Antibody Fv variants against ArsR1

The target is ArsR1, an arsenic resistance transcriptional regulator from Clostridia. The site spans several helices and the adjoining strands and loops, mixing charged side chains with hydrophobic patches. All structures here are modeled, so every effect on binding is a prediction rather than a measurement.

Target sequence: MDRLQELFKILADETRLRILLLLYRKELCVCEISNILQVSQPKVSRHLAKLRDLGYVRDERQGQWIFYHLRIDNQLSKEILEKIISHIQEYPAALKDLERLSEMEKNKRLCERKNL

Starting design: VH: EVQLLESGGGLVQPGGSLRLSCAASGFTFDGYYQSWVRQAPGKGLEWVSSIGGSGGSTYYADSVKGRFTISRDNSKNTLYLQMNSLRAEDTAVYYCARDTDYGSFFLRTFAVWGQGTTVTVSS VL: QAVLTQPASLSASPGASASLTCTLRSGINLNGHDIYWYQQKPGSPPQYLLRYFLDLLKQQGSGVPSRFSGSKDASANAGILLISGLQSEDEADYYCMINHFESIVFGGGTKLTVL

The predicted pose of the binder on its target:
Amino acid sequence: MDRLQELFKILADETRLRILLLLYRKELCVCEISNILQVSQPKVSRHLAKLRDLGYVRDERQGQWIFYHLRIDNQLSKEILEKIISHIQEYPAALKDLERLSEMEKNKRLCERKNL
Amino acid sequence: EVQLLESGGGLVQPGGSLRLSCAASGFTFDGYYQSWVRQAPGKGLEWVSSIGGSGGSTYYADSVKGRFTISRDNSKNTLYLQMNSLRAEDTAVYYCARDTDYGSFFLRTFAVWGQGTTVTVSS
Amino acid sequence: QAVLTQPASLSASPGASASLTCTLRSGINLNGHDIYWYQQKPGSPPQYLLRYFLDLLKQQGSGVPSRFSGSKDASANAGILLISGLQSEDEADYYCMINHFESIVFGGGTKLTVL
């Protein structure tokens, strides 16, 4: 029960949920997440640190940038996130975030990556 | 130019072993997942195995778990598939495919394929 | 385990449209997954065509003509590859694919004949 309650507390914060839904699609640095969500970089960093400490994201340094990606370590959390994502069209704010990610990819406005 | 070239196929008896190689060129090899996909004669595509850019994350289809081992040598830009305890149903063309770039957890796009190497398992 | 089912064959005339379906079974909702499509001609390796999640979240493969497009039928839990303006060169086998929790699943393939 404690792990389940923790998951719902994490998902109840709008900014953290939006971060998780973005990272479902692509690894991102703090500046990219900040621009998409229109949330300050310090606030995004605080949420990412909490997500990392609880085992939902992992960070990796590539040059001068730190990129975050999903790391989900239990099956129930994976299934709940997949279920939320399967209904993404019902959540206009989250869908708009994903549209902005897609636009940034097309316009090459992403932070420098070793594979780009 | 991005290229993948498989080798190491051949005829082998049931229970035997074979090691496939895939030489990569034209891209930053360690920045991508790499995958093996096979196709039995007259049949469809079947995913076999994937490996992350550093080689630390490996994934296998249930049909090959415990018998096949995927590995990579990033200094040689080469992907490997060690196949042990081979069975007749492992007979197929084995394709090397460039998978997603590092960090795209749920997007698995096999955008570049080799020409394949043929493995035949028969007595 | 995820299972993708495709019709074994489909025929259509040059200039017409072909609608290739790929149904996800096993109680997994396709709406949460990108569906990928590959084309394979005899004697050749597969080639990536496109992926589709939503109209605003899709990708055309490099050099793939716009007459190839993807969509989903939510009521059937199926992906759809639409090929409009069929040309003789579109005669091929077509495979759908998903990634589900680090496992890759292909459909059985559809042989498209252009008559």

The prefixes H: and L: mark the binder's heavy and light chains, and unprefixed residues belong to the target. Numbering is sequential along each chain. Each variant is made from, and compared with, the working design, meaning the best so far.

1. Proline goes in place of L:Leu54, a CDR-L2 residue that rests against Gln89. The change is predicted to weaken binding greatly and is dropped. The model gives no reliable pose, but proline may both lose the leucine's contact and distort the loop backbone.

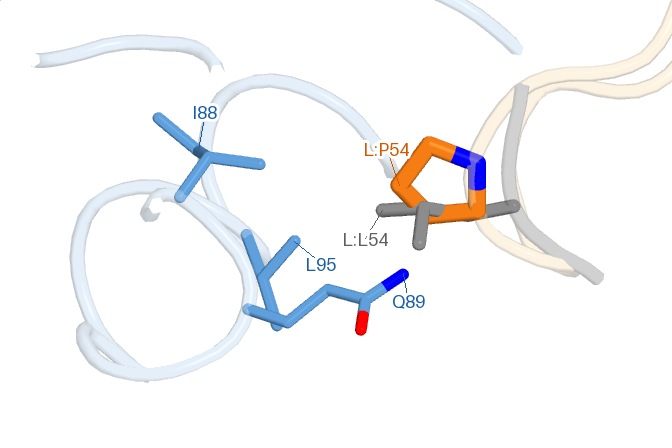
Proline in place of L:Leu54 near Ile88, Gln89 and Leu95, with the old side chain gray, the new one orange and target residues blue. In every panel, a dashed line is a polar contact in that particular model; a bond that most other predictions lack is treated as absent in the text.

2. Glutamate takes the place of L:Phe101 in CDR-L3, whose ring lies against Lys78 and Glu82. This is computed to be unfavorable, so phenylalanine stays. The new contacts are uncertain. Plausibly, glutamate gives up a broad packing surface and brings negative charge close to Glu82.

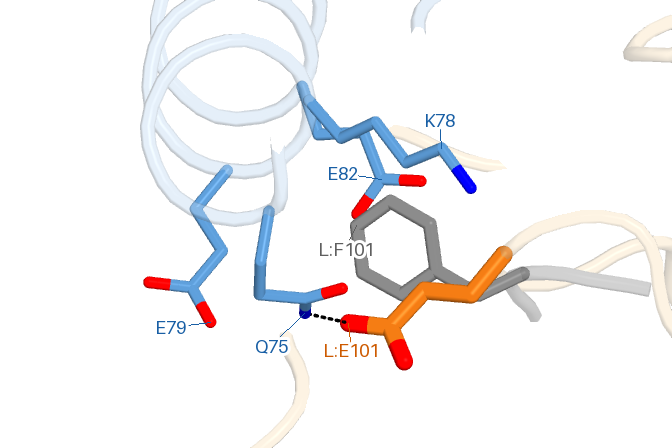
Glutamate in place of L:Phe101, with Lys78, Glu79 and Glu82.

3. This variant has tryptophan in place of L:Asp34, the CDR-L1 residue that forms a salt bridge with Arg25. It is far less likely to bind, by the model, and is set aside. No dependable structure emerges, though a lost charge pair and crowding by the large ring are reasonable suspects.

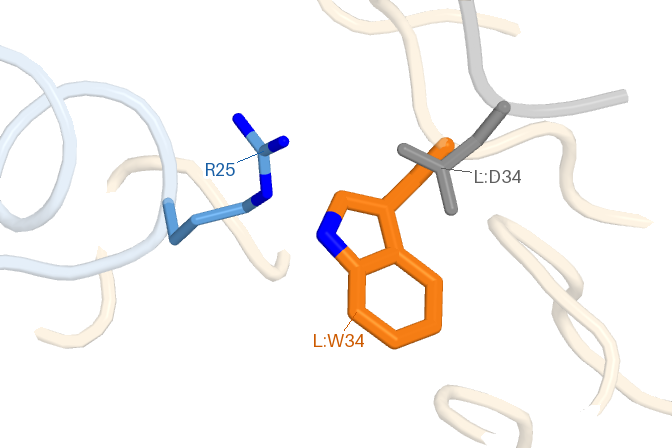
Tryptophan in place of L:Asp34, with Arg25.

4. In CDR-H3, tryptophan stands in place of H:Phe106, which contacts Tyr24 and Leu70. Predicted binding is about the same, and phenylalanine remains. Tryptophan keeps both contacts and adds a hydrogen bond to the Leu23 backbone, but neighboring H:Phe105 comes away from Leu70. The gain and loss may cancel.

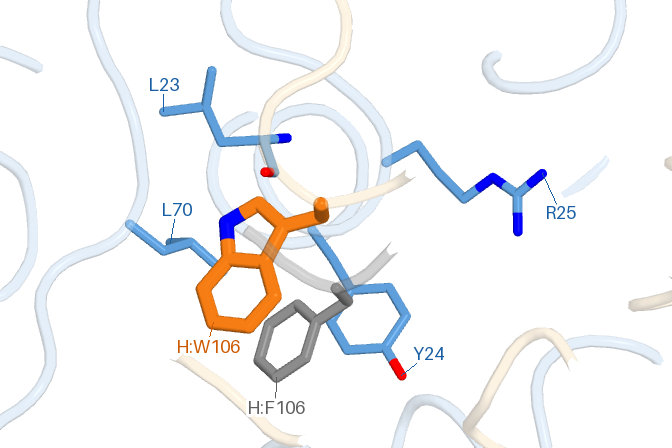
Tryptophan in place of H:Phe106, with Leu23, Tyr24 and Leu70.

5. CDR-L1 receives tyrosine in place of L:Asn29, which touches Ser86, and methionine in place of L:Gly32, whose backbone hydrogen-bonds to Tyr24. The pair is computed to be strongly unfavorable and is not kept. There is no trustworthy pose to inspect. The added bulk may not fit against the target, but neither change can be blamed alone.

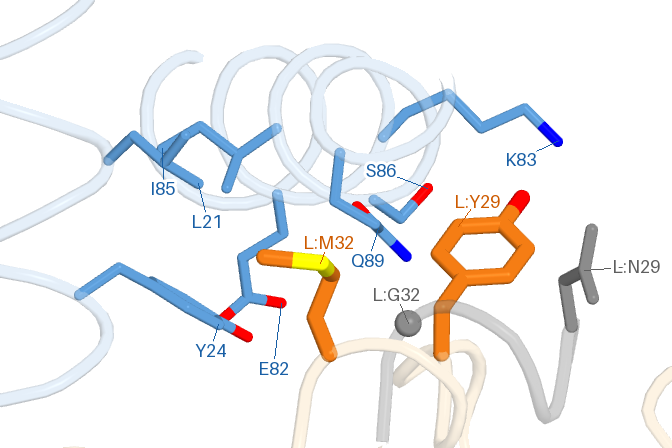
Tyrosine in place of L:Asn29 and methionine in place of L:Gly32, with Tyr24, Glu82, Ile85 and Ser86.

6. Asparagine goes in place of L:Leu57, a CDR-L2 residue in contact with Leu98. The computed effect is roughly neutral, leaving the working design as it is. Asparagine hydrogen-bonds to Arg25 and Ser102, which appears to compensate for the lost hydrophobic contact.

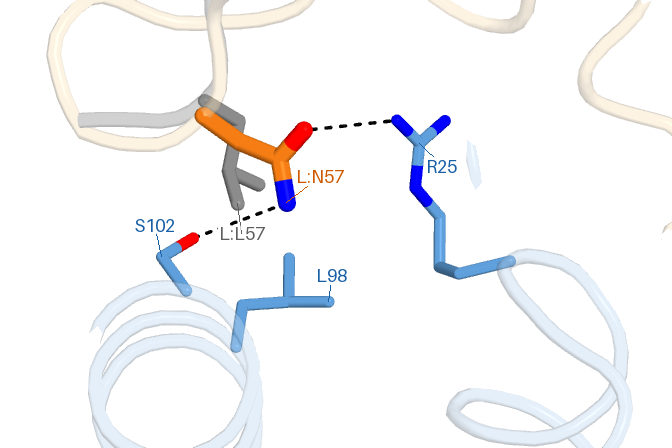
Asparagine in place of L:Leu57, with Arg25, Leu98 and Ser102.

7. Arginine takes the place of H:Tyr102 in CDR-H3, which lies against Glu60 and hydrogen-bonds to it. The change is predicted to strengthen binding greatly and enters the working design. Arginine forms a salt bridge with Glu32, hydrogen-bonds to the backbones of Glu27 and Cys111, and contacts Lys26, Glu27, Phe67 and Arg113. Nearby, the H:Asp101 backbone gains a hydrogen bond to Lys26, and H:Ser104 gains one to the Tyr24 backbone. A long, positive side chain with several hydrogen-bond donors probably suits this cluster of acids and backbone carbonyls.

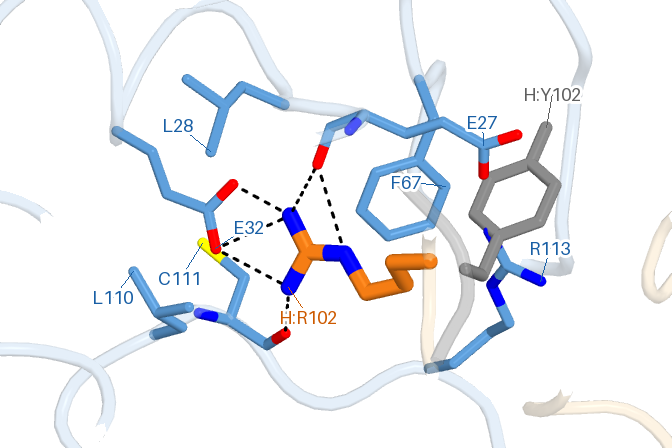
Arginine in place of H:Tyr102, with the old binder laid onto the new pose beside Glu27, Glu32, Phe67, Cys111 and Arg113.

8. This variant has glutamate in place of H:Asp101, whose backbone bonds to Lys26, and alanine in place of L:Gly32, which now only grazes Tyr24, Glu82, Ile85 and Ser86. By the model it is about as likely to bind, and neither change is kept. Glutamate preserves the backbone bond. Alanine makes a backbone hydrogen bond to Tyr24 and settles against the other three residues. Both modest extensions seem to fit, without a net benefit.

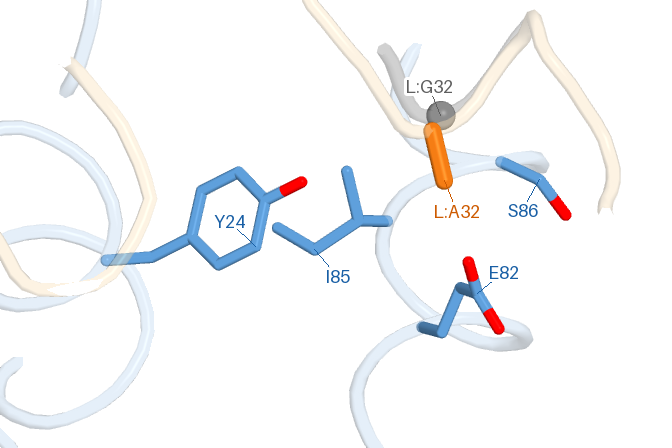
Alanine in place of L:Gly32, with Tyr24, Glu82, Ile85 and Ser86.

9. Proline stands in place of H:Phe105, a CDR-H3 residue touching Leu70 and Lys78. This is computed to be favorable and is carried forward. Proline rests on His69, while H:Phe106 picks up Lys78. H:Gly103 gains a backbone-to-backbone hydrogen bond with Glu27, and the H:Gly31 backbone bonds to Arg113. The hydrogen bonds from H:Asp101 to Lys26 and from L:His100 to Glu82 are lost. Proline's rigidity may hold the loop in a shape that fits the target.

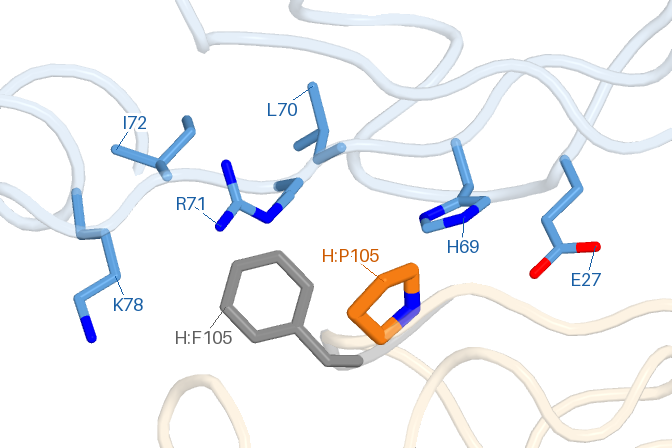
Proline in place of H:Phe105, with Glu27, His69, Leu70 and Lys78.

10. CDR-L3 receives tryptophan in place of L:Glu102, the salt-bridge partner of Lys78. The variant is less likely to bind, by the model, so glutamate stays. Tryptophan only brushes His69, and several heavy-chain contacts shift, with H:Phe106 leaving Leu70. The likely cost is a charge pair surrendered for very little packing.

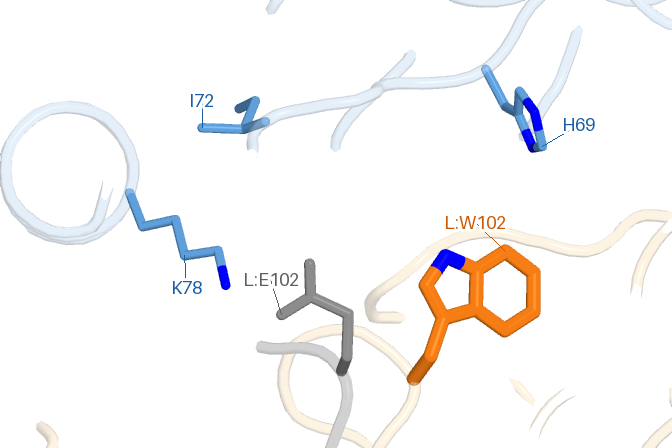
Tryptophan in place of L:Glu102, with His69, Ile72 and Lys78.

11. Serine goes in place of H:Gly52, a CDR-H2 residue with no consistent target contact. Predicted binding hardly moves, and glycine remains. The new serine and H:Ser57 both hydrogen-bond to Glu60, and L:His33 gains packing against Glu82. However, H:Gly31 and H:Arg102 lose their contacts with Arg113, perhaps offsetting those gains.

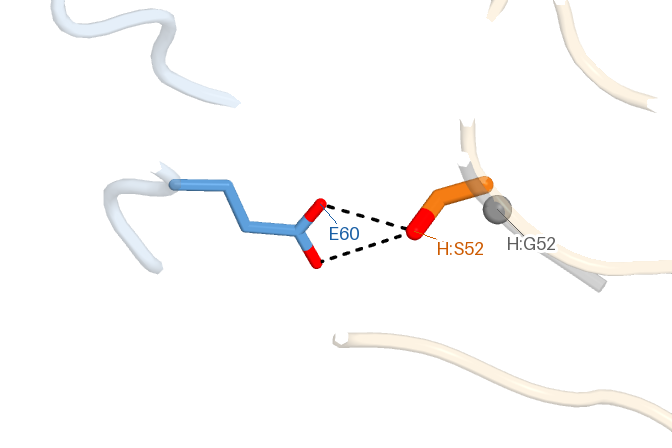
Serine in place of H:Gly52, with Glu60.

12. Tyrosine takes the place of H:Phe106, which contacts Tyr24, Leu70 and Lys78, and tryptophan takes the place of L:Leu54, which touches Gln89. Together they are predicted to weaken binding, and both are dropped. Tyrosine keeps Tyr24 and Leu70 but loses Lys78, while tryptophan spreads across Ile88, Gln89 and Leu95. H:Ser57 gains a hydrogen bond to Glu60, but H:Gly31 and H:Arg102 leave Arg113, and L:Phe101 leaves Glu79. The larger side chains may unsettle the overall fit, though their separate effects are unknown.

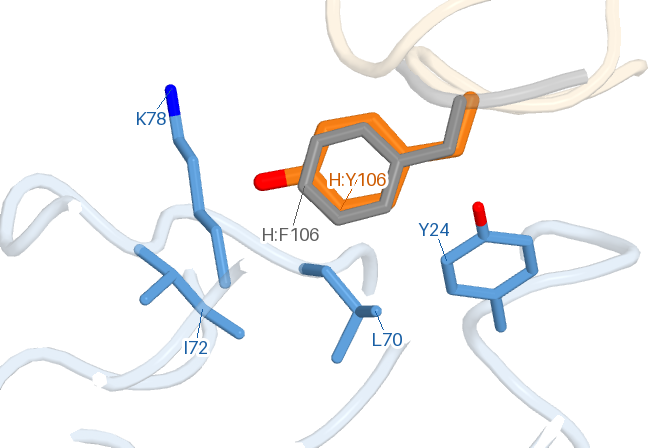
Tyrosine in place of H:Phe106, with Tyr24, Leu70 and Lys78.

13. This variant has glycine in place of H:Tyr32 in CDR-H1 and valine in place of L:Leu30 in CDR-L1. Neither old residue touches the target consistently. The pair is computed to be favorable, and both changes join the working design. The new residues make no steady contact either. H:Gly31 loses its bond to Arg113, and H:Arg102 loses its Glu27 packing and its Cys111 bond. The contacts do not explain the gain, and neither change can be credited alone.

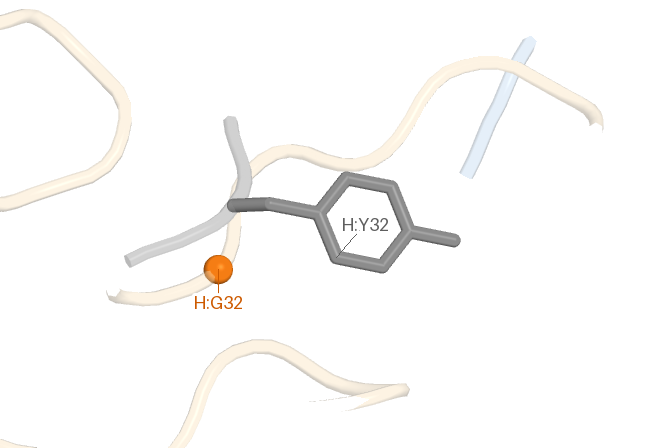
Glycine in place of H:Tyr32, with no target residue near enough to draw.

14. Histidine goes in place of H:Gly56, which skims Arg58 and Glu60, and tyrosine in place of L:His33, which hydrogen-bonds to Glu82. Binding is predicted to stay much the same, so neither is adopted. The new histidine remains at the fringe of the same two residues. Tyrosine keeps the Glu82 bond and adds packing there, suggesting that either polar ring can serve.

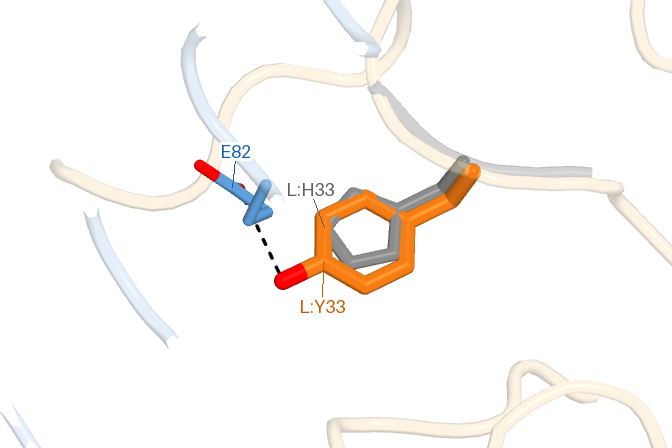
Tyrosine in place of L:His33, with Glu82.

The best design overall is variant 13, which carries H:Arg102, H:Pro105, H:Gly32 and L:Val30. By the model, it is far more likely to bind than the start, and its interface is predicted with confidence.

Final design: VH: EVQLLESGGGLVQPGGSLRLSCAASGFTFDGGYQSWVRQAPGKGLEWVSSIGGSGGSTYYADSVKGRFTISRDNSKNTLYLQMNSLRAEDTAVYYCARDTDRGSPFLRTFAVWGQGTTVTVSS VL: QAVLTQPASLSASPGASASLTCTLRSGINVNGHDIYWYQQKPGSPPQYLLRYFLDLLKQQGSGVPSRFSGSKDASANAGILLISGLQSEDEADYYCMINHFESIVFGGGTKLTVL

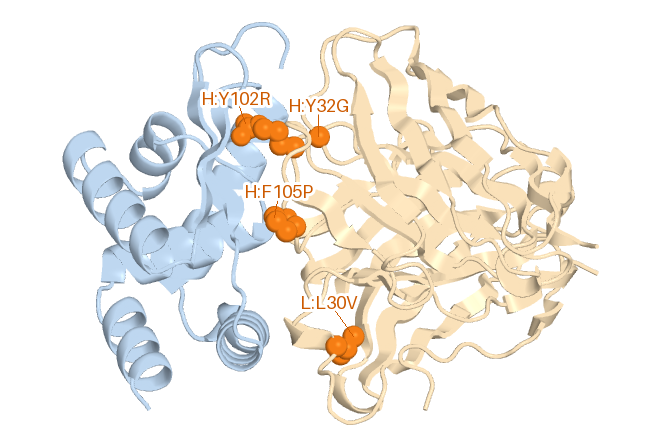
The whole final complex, with the target pale blue, the binder pale orange and side chains that differ from the start as orange spheres.

In the heavy chain, the predictions favor a CDR-H3 that follows the target backbone from Tyr24 to Glu27. H:Arg102 supplies a long, positive side chain for Glu32, while H:Gly103 and H:Ser104 hydrogen-bond to that backbone. H:Pro105 sits against His69, and an aromatic residue at H:106, either phenylalanine or tryptophan, covers Tyr24 and Leu70. Small CDR-H2 serines offer hydroxyl groups to Glu60.

In the light chain, the predictions favor acids at L:34 and L:102, facing Arg25 and Lys78. They also favor phenylalanine at L:101 against Lys78, Glu79 and Glu82, leucine at L:54 against Gln89, and a hydrogen-bonding ring at L:33. Position L:57 accepts leucine or asparagine.

The predictions argue against trading either light-chain salt bridge for tryptophan, placing glutamate at L:101 or proline at L:54, and enlarging L:29 with L:32 or H:106 with L:54. Extra contacts alone are a poor guide, since several variants add them without improving predicted binding.